Single and paired edits to a nanobody designed against a DUF721 domain-containing protein

Target, a DUF721 domain-containing protein from Bacteroidota: MKSLEELFGDYAQKPELDGKLKETRIRQAWASIAGEYIDKYTTYLRLRDDSLLVEINDSTLRHELFLHKEEVLEKVNAFLGEQLVNHIQIR

Starting nanobody (VHH): QVQLVESGGSLVQPGGSLRLSCAASGRTSSIRLMGWFRQAPGKEREFVAAISLVFPSVNYADSAKGRFTLSRDNTKNTVYLQMNSLKPDDTAVYYCAASGSLFIHVGAERWNYWGQGTQVTVSS

The predicted pose of the binder on its target:
């Protein structure tokens, strides 16, 4: 979680735009990150600070992704080229 | 404990075809990936192909693309590697591997279960 000083620095550099750019990069590349099958059943994706929310419209796939959250995070951060996402919620 | 048993390795001529199979037994509910690696004499074990047992996902090494096809029998926890247009460079011991990971990794160190290997020799 970012400190107040980090948030003000990001805000001075348009932090809402930077956060939206990261979210957009993940969303646009989701098929490459997680695979086309997972992308097909993904109905919602949002990045807030360092937390990624992903909603999956298939109960079996949702369960598997929940059990393997660390692997999903690893794939997302590898795509981004740095450790930017630290938490994931699978709904 | 998961056990993997490979079969189908043989001597074949260049341009020939061969089908390898690998059957998984034991606590197979814990595995989510099955695949093939190979090791030529004096070389490191290298990724060939892998398939997800959870969703439709297959990955091939560049050396296998277009010539090898990995498929599975969902009812038996068995995977097959169809190898066509075989070349002398394909000569190696082929190992079946399995993992509990959800996503395919090409590094051998990321795989937990290994078979004993089956020899494929491509020679005139």
């Amino acid at each position: 979680m970012k400190s107040l000083e980090e948030l003000f620095g990001d805000y001075a550099q348009k932090p809402e735009l930077d956060g939206k750019l990261k979210e957009t990069r993940i969303r646009q590349a989701w098929a490459s990150i997680a695979g086309e099958y997972i992308d097909k059943y993904t109905t919602y994706l949002r990045l807030r600070d360092d937390s990624l929310l992903v909603e999956i419209n298939d109960s079996t796939l949702r369960h598997e992704l929940f059990l393997h959250k660390e692997e999903v995070l690893e794939k997302v951060n590898a795509f981004l080229g740095e450790q930017l996402v630290n938490h994931i919620q699978i709904r | 404990q998961v056990q993997l048993v490979e079969s189908g390795g043989s001597l074949v001529q260049p341009g020939g075809s061969l089908r390898l199979s690998c059957a998984a037994s034991g606590r197979t509910s814990s595995i989510r990936l099955m695949g093939w690696f190979r090791q030529a004499p004096g070389k490191e074990r290298e990724f060939v192909a892998a398939i997800s047992l959870v969703f439709p996902s297959v990955n091939y090494a560049d050396s296998a693309k277009g010539r090898f096809t990995l498929s599975r029998d969902n009812t038996k926890n068995t995977v097959y590697l169809q190898m066509n247009s075989l070349k002398p460079d394909d000569t190696a011991v082929y190992y079946c591997a399995a993992s509990g990971s959800l996503f395919i990794h090409v590094g051998a160190e990321r795989w937990n279960y290994w078979g004993q290997g089956t020899q494929v020799t491509v020679s005139s």

The site was a helical surface where target A34, Y37, I38, L61, L65 and V72 offered nonpolar contact beside E64, H68, E71, E74 and K75. In the starting nanobody, R32 (CDR1) paired with target E64, while V54, F55 and P56 (CDR2) lay against the region around target Y37 and E64. In CDR3, L102 and F103 packed against the helices and R110 paired with target E74.

All structures and binding effects described here were computed, and none was measured. Residues are numbered sequentially along each chain, without an antibody numbering scheme. Each variant was built from and compared with the reference, meaning the best design up to that point.

1. S to R at position 101, in CDR3, was predicted to boost binding. The serine had only grazed target E71, whereas arginine packed against it and formed salt bridges with E71 and E74. A long, positively charged side chain plausibly suited this acidic patch. The variant became the reference.

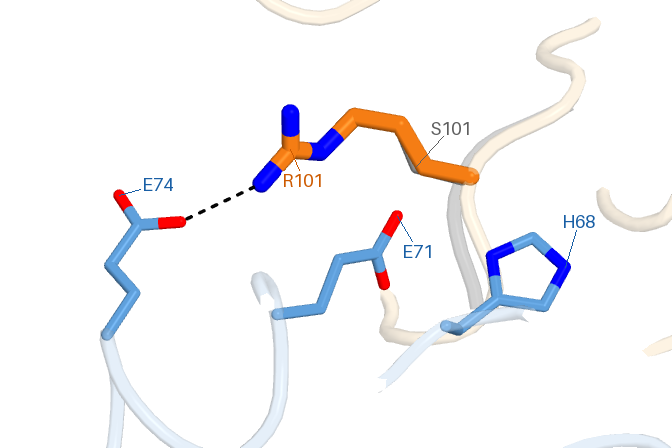
S to R at position 101 near target H68, E71 and E74, with the old side chain in gray, the new one in orange and target residues in blue. Only one of the repeated predictions is pictured each time, with dashes for its possible hydrogen bonds; the text goes by what most predictions agree on, which may be fewer bonds.

2. With F to H at position 55, in CDR2, the modelled interaction got weaker. Phenylalanine had rested on target Y37 and L61, and histidine kept only Y37. The more polar ring may have been a poorer match for this hydrophobic surface.

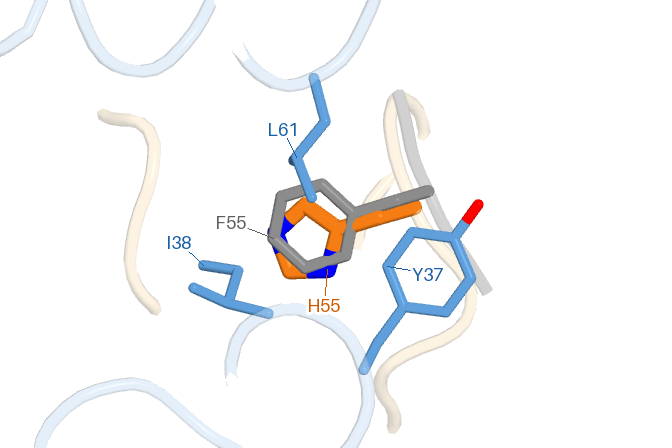
F to H at position 55, with target Y37, I38 and L61.

3. Combining R to N at position 32 with F to D at position 55 was expected to reduce affinity greatly. No reliable binding mode emerged. Asparagine could not reproduce the salt bridge from R32 to target E64, the arginine's contacts with H68 were at stake too, and aspartate brought a charge to the position facing Y37 and L61. Either edit could have been responsible.

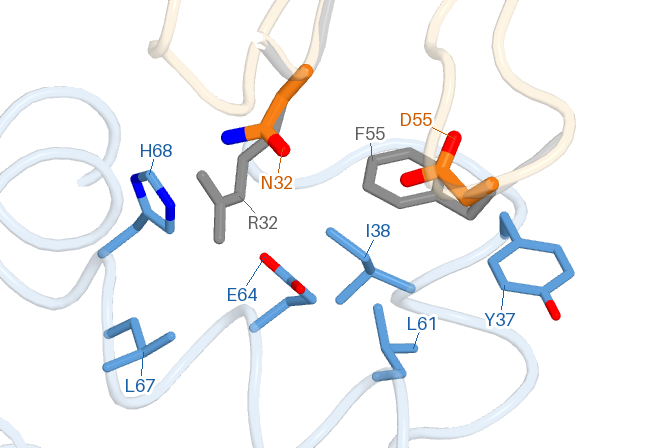
Edits at positions 32 and 55 overlaid on the reference pose, with target Y37, I38, L61, E64, L67 and H68.

4. The variant carrying P to G at position 56 and R to K at position 101 underperformed by a wide margin in silico. Glycine lost the proline's contact with target Y37. Lysine still lay against E71 but formed no salt bridges, and binder L102 lost its packing on target E64 and L65. Glycine may also have loosened CDR2, but the effects of the edits could not be separated.

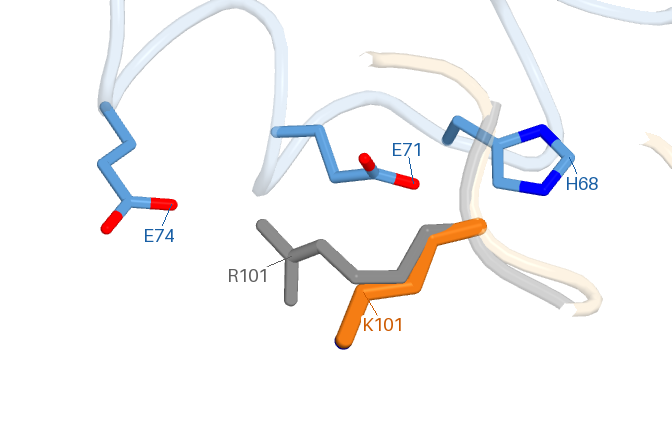
R to K at position 101, with target H68, E71 and E74.

5. L to K at position 102, in CDR3, was predicted to diminish binding sharply. Leucine had nestled against target E64, L65 and H68, with its backbone hydrogen-bonded to E71. With lysine, the nanobody could not be placed with confidence. Despite the nearby glutamates, this spot appeared to favor nonpolar packing over charge.

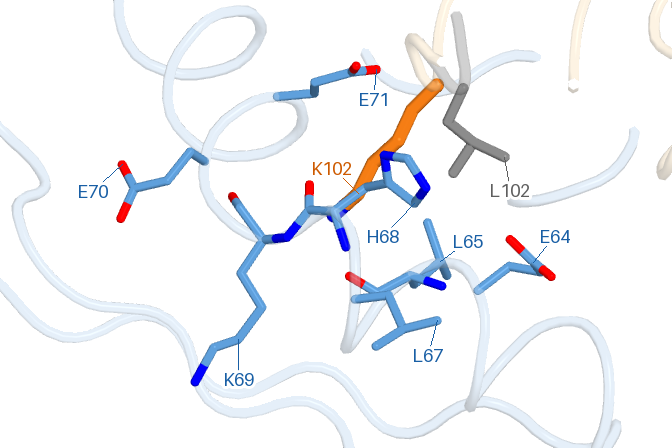
L to K at position 102 overlaid on the reference pose, with target E64, L65, L67, H68, K69, E70 and E71.

6. R to T at position 32, together with F to L at position 103, was expected to give a much weaker binder. The complex was too uncertain for contacts to be assigned. Threonine lacked the charge and reach that arginine had used at target E64 and H68, and leucine was smaller than the ring that had sat among I38, E71, V72 and K75. Neither edit could be singled out.

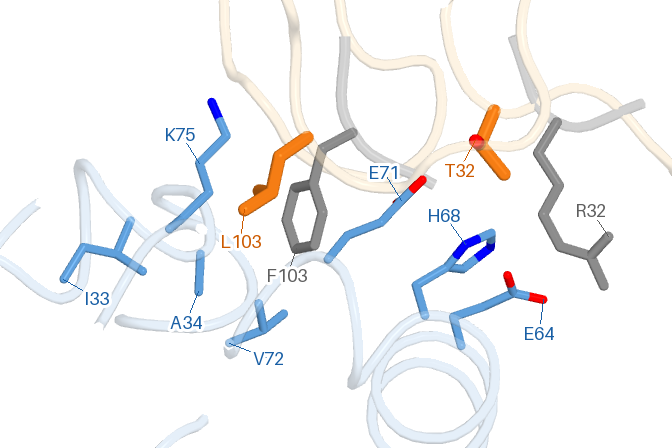
R to T at position 32 and F to L at position 103, with target I33, A34, E64, H68, E71, V72 and K75.

7. After L to Q at position 102, the modelled interaction became far weaker. No dependable pose was found. Glutamine is uncharged and near leucine in size, which suggested that polarity alone was unwelcome beside target L65 and H68.

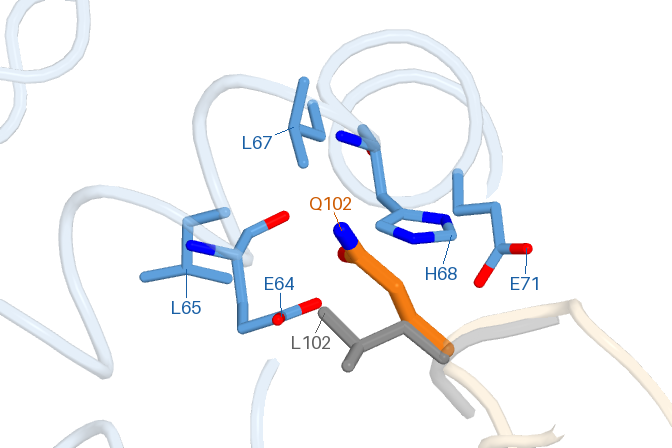
L to Q at position 102 overlaid on the reference pose, with target E64, L65, L67, H68 and E71.

8. R to Q at position 110, in CDR3, left predicted binding about the same. The salt bridge to target E74 disappeared, and glutamine made no lasting contact. That ion pair therefore seemed dispensable, perhaps because binder R101 also reached E74 in the reference. R110 was retained.

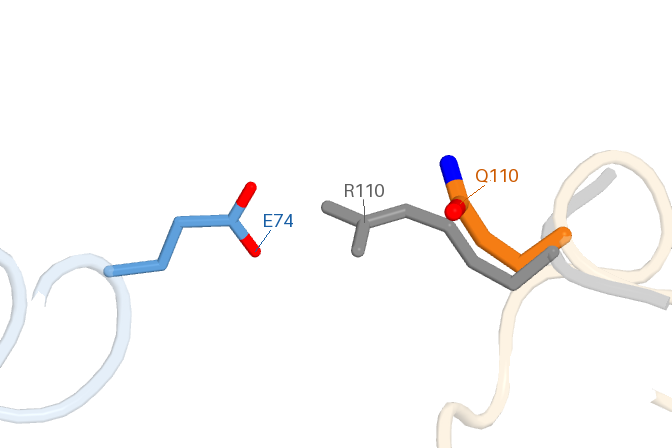
R to Q at position 110, with target E74.

9. L to S at position 102 was expected to reduce affinity severely. The binding mode was again unresolved. Small and polar, serine presumably could not fill the space leucine had occupied against target E64, L65 and H68.

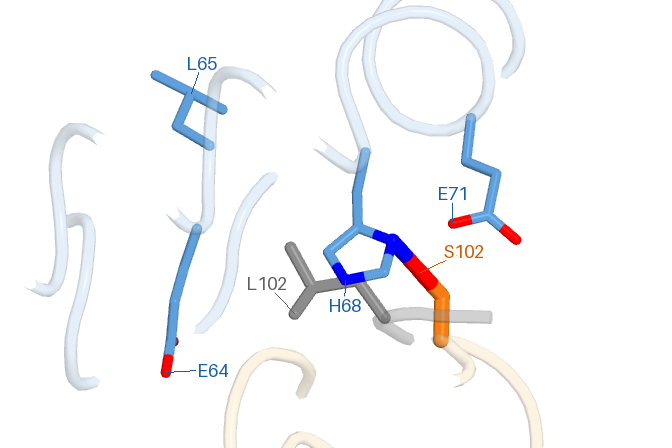
L to S at position 102, with target E64, L65, H68 and E71.

10. R to S at position 32 underperformed heavily in silico. Serine could not be expected to replace the salt bridge to target E64 or the hydrogen bond and packing on H68, and no convincing complex formed. Losing R32 was thus damaging by itself and might have accounted for variants 3 and 6.

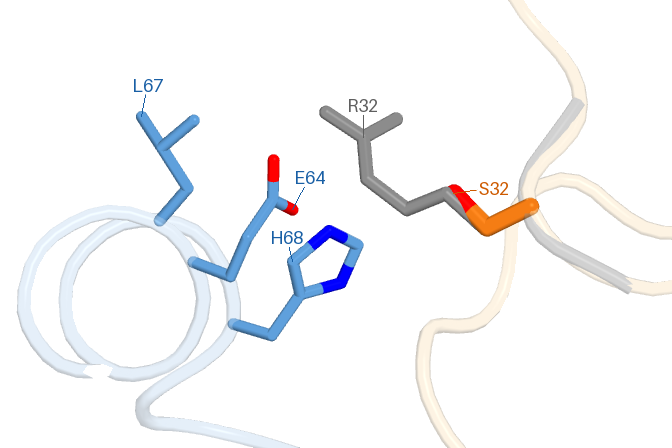
R to S at position 32 overlaid on the reference pose, with target E64, L67 and H68.

11. P to R at position 56, paired with R to L at position 101, made little difference to expected affinity. Residue 56 no longer touched target Y37, leucine packed on E71 without salt bridges, and binder L102 lost contact with target E64 and L65. Variant 4 had suffered the same losses, so contacts did not explain the differing outcomes. Neither proline at 56 nor charge at 101 appeared strictly required. The reference stayed unchanged.

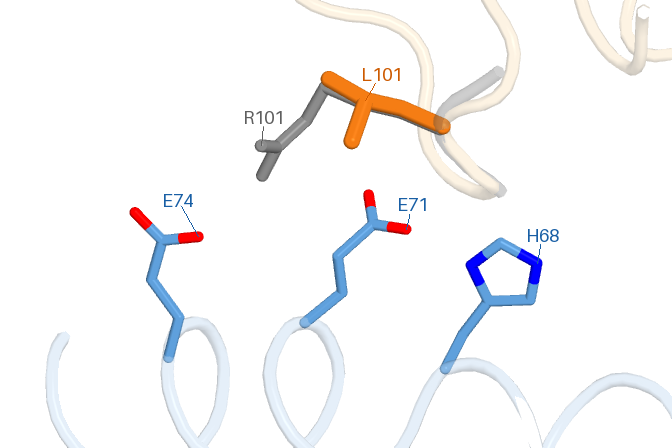
R to L at position 101, with target H68, E71 and E74.

12. F to M at position 103, in CDR3, was expected to make a far weaker binder. Phenylalanine had packed among target I38, E71, V72 and K75 and made a backbone hydrogen bond to E71. Methionine yielded no trustworthy pose, suggesting that a flexible hydrophobic chain could not stand in for the flat, rigid ring.

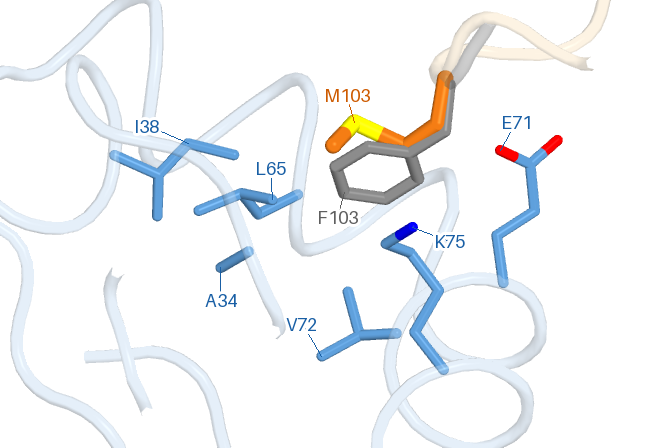
F to M at position 103 overlaid on the reference pose, with target A34, I38, L65, E71, V72 and K75.

13. F to Y at position 103 was predicted to diminish binding drastically. Although the ring was preserved, the nanobody's position became uncertain. The pocket by target I38 and V72 may have lacked room or a polar partner for the added hydroxyl.

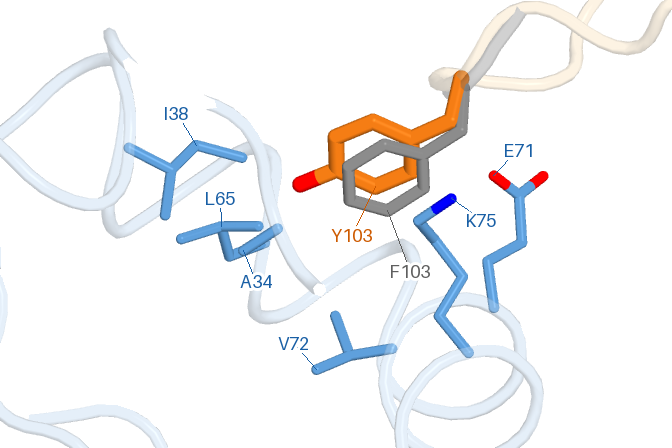
F to Y at position 103 overlaid on the reference pose, with target A34, I38, L65, E71, V72 and K75.

14. With H to Y at position 105, in CDR3, the modelled interaction got stronger. Histidine had made no persistent contact, while the longer tyrosine hydrogen-bonded to target E71. This bond may have outweighed the accompanying losses of binder V54 packing on target E64 and of the salt bridge from binder R101 to target E74. The variant became the reference.

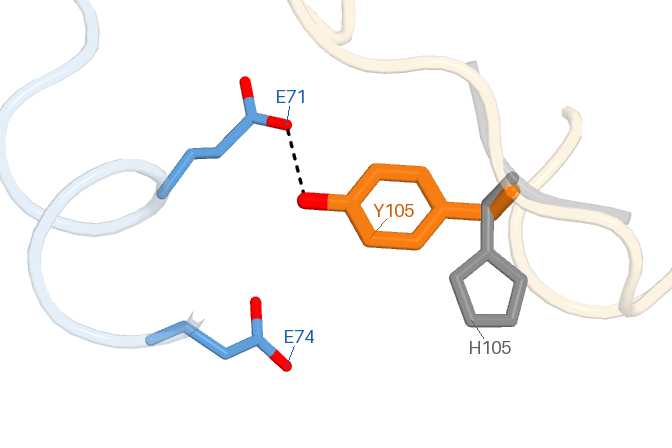
H to Y at position 105, with target E71 and E74.

15. V to E at position 106, in CDR3, performed about as well as the reference in silico. Neither residue engaged the target steadily, which probably explained why the charge was tolerated. The reference was kept.

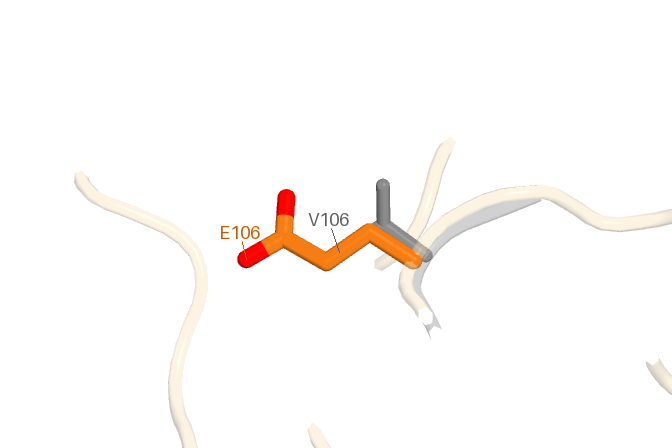
V to E at position 106, with no target residue close enough to be drawn.

16. F to L at position 55, combined with V to E at position 106, was expected to enhance affinity. Leucine kept the packing on target Y37 but not L61, and glutamate remained uninvolved. Since the edit at 106 had been neutral alone, leucine was the likelier cause. Histidine had given the same contact pattern in variant 2, so contacts did not explain the gain, although leucine's nonpolar character may have mattered. Both edits were carried forward.

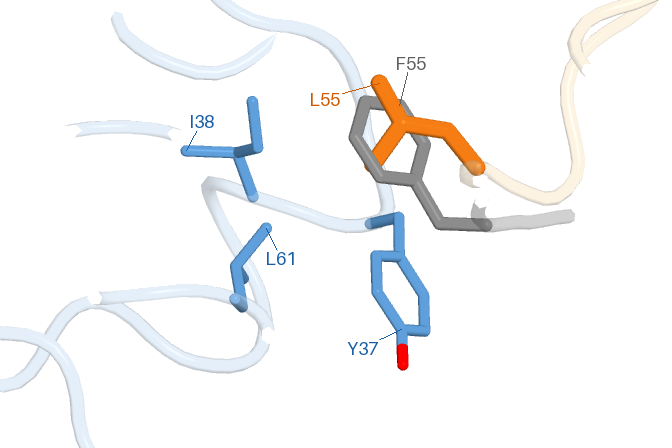
F to L at position 55, with target Y37, I38 and L61.

Variant 16 was the best design overall, carrying L55, R101, Y105 and E106. Its interface was modelled with confidence, and it was expected to be a much stronger binder than the starting nanobody.

Final nanobody: QVQLVESGGSLVQPGGSLRLSCAASGRTSSIRLMGWFRQAPGKEREFVAAISLVLPSVNYADSAKGRFTLSRDNTKNTVYLQMNSLKPDDTAVYYCAASGRLFIYEGAERWNYWGQGTQVTVSS

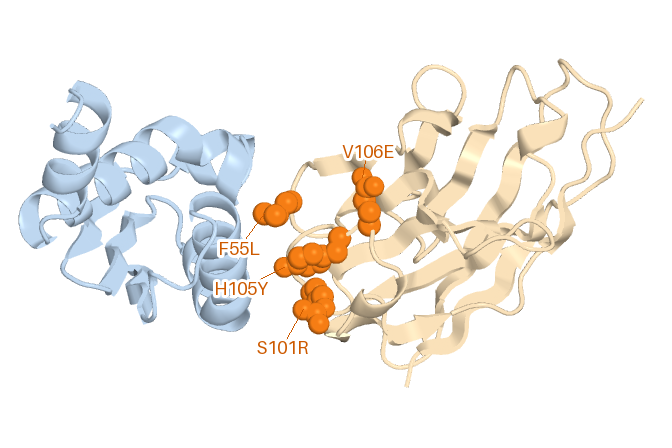
The final complex, with the target in pale blue, the binder in pale orange and side chains that differ from the start as orange spheres.

The predictions favored an interface carried by binder R32, L102 and F103: a long cationic side chain reaching target E64 and H68, a nonpolar leucine against E64 and H68, and an unsubstituted aromatic ring among A34, I38, E71, V72 and K75. Around this core they favored leucine at 55 against target Y37 and tyrosine at 105 bonding to E71. Arginine at 101 was preferred to serine, although in the final model it packed on E71 without salt bridges. Positions 106 and 110 tolerated the edits tried. The predictions argued against short neutral residues at 32, polar or charged ones at 55 and 102, methionine or tyrosine at 103, and glycine at 56 combined with lysine at 101.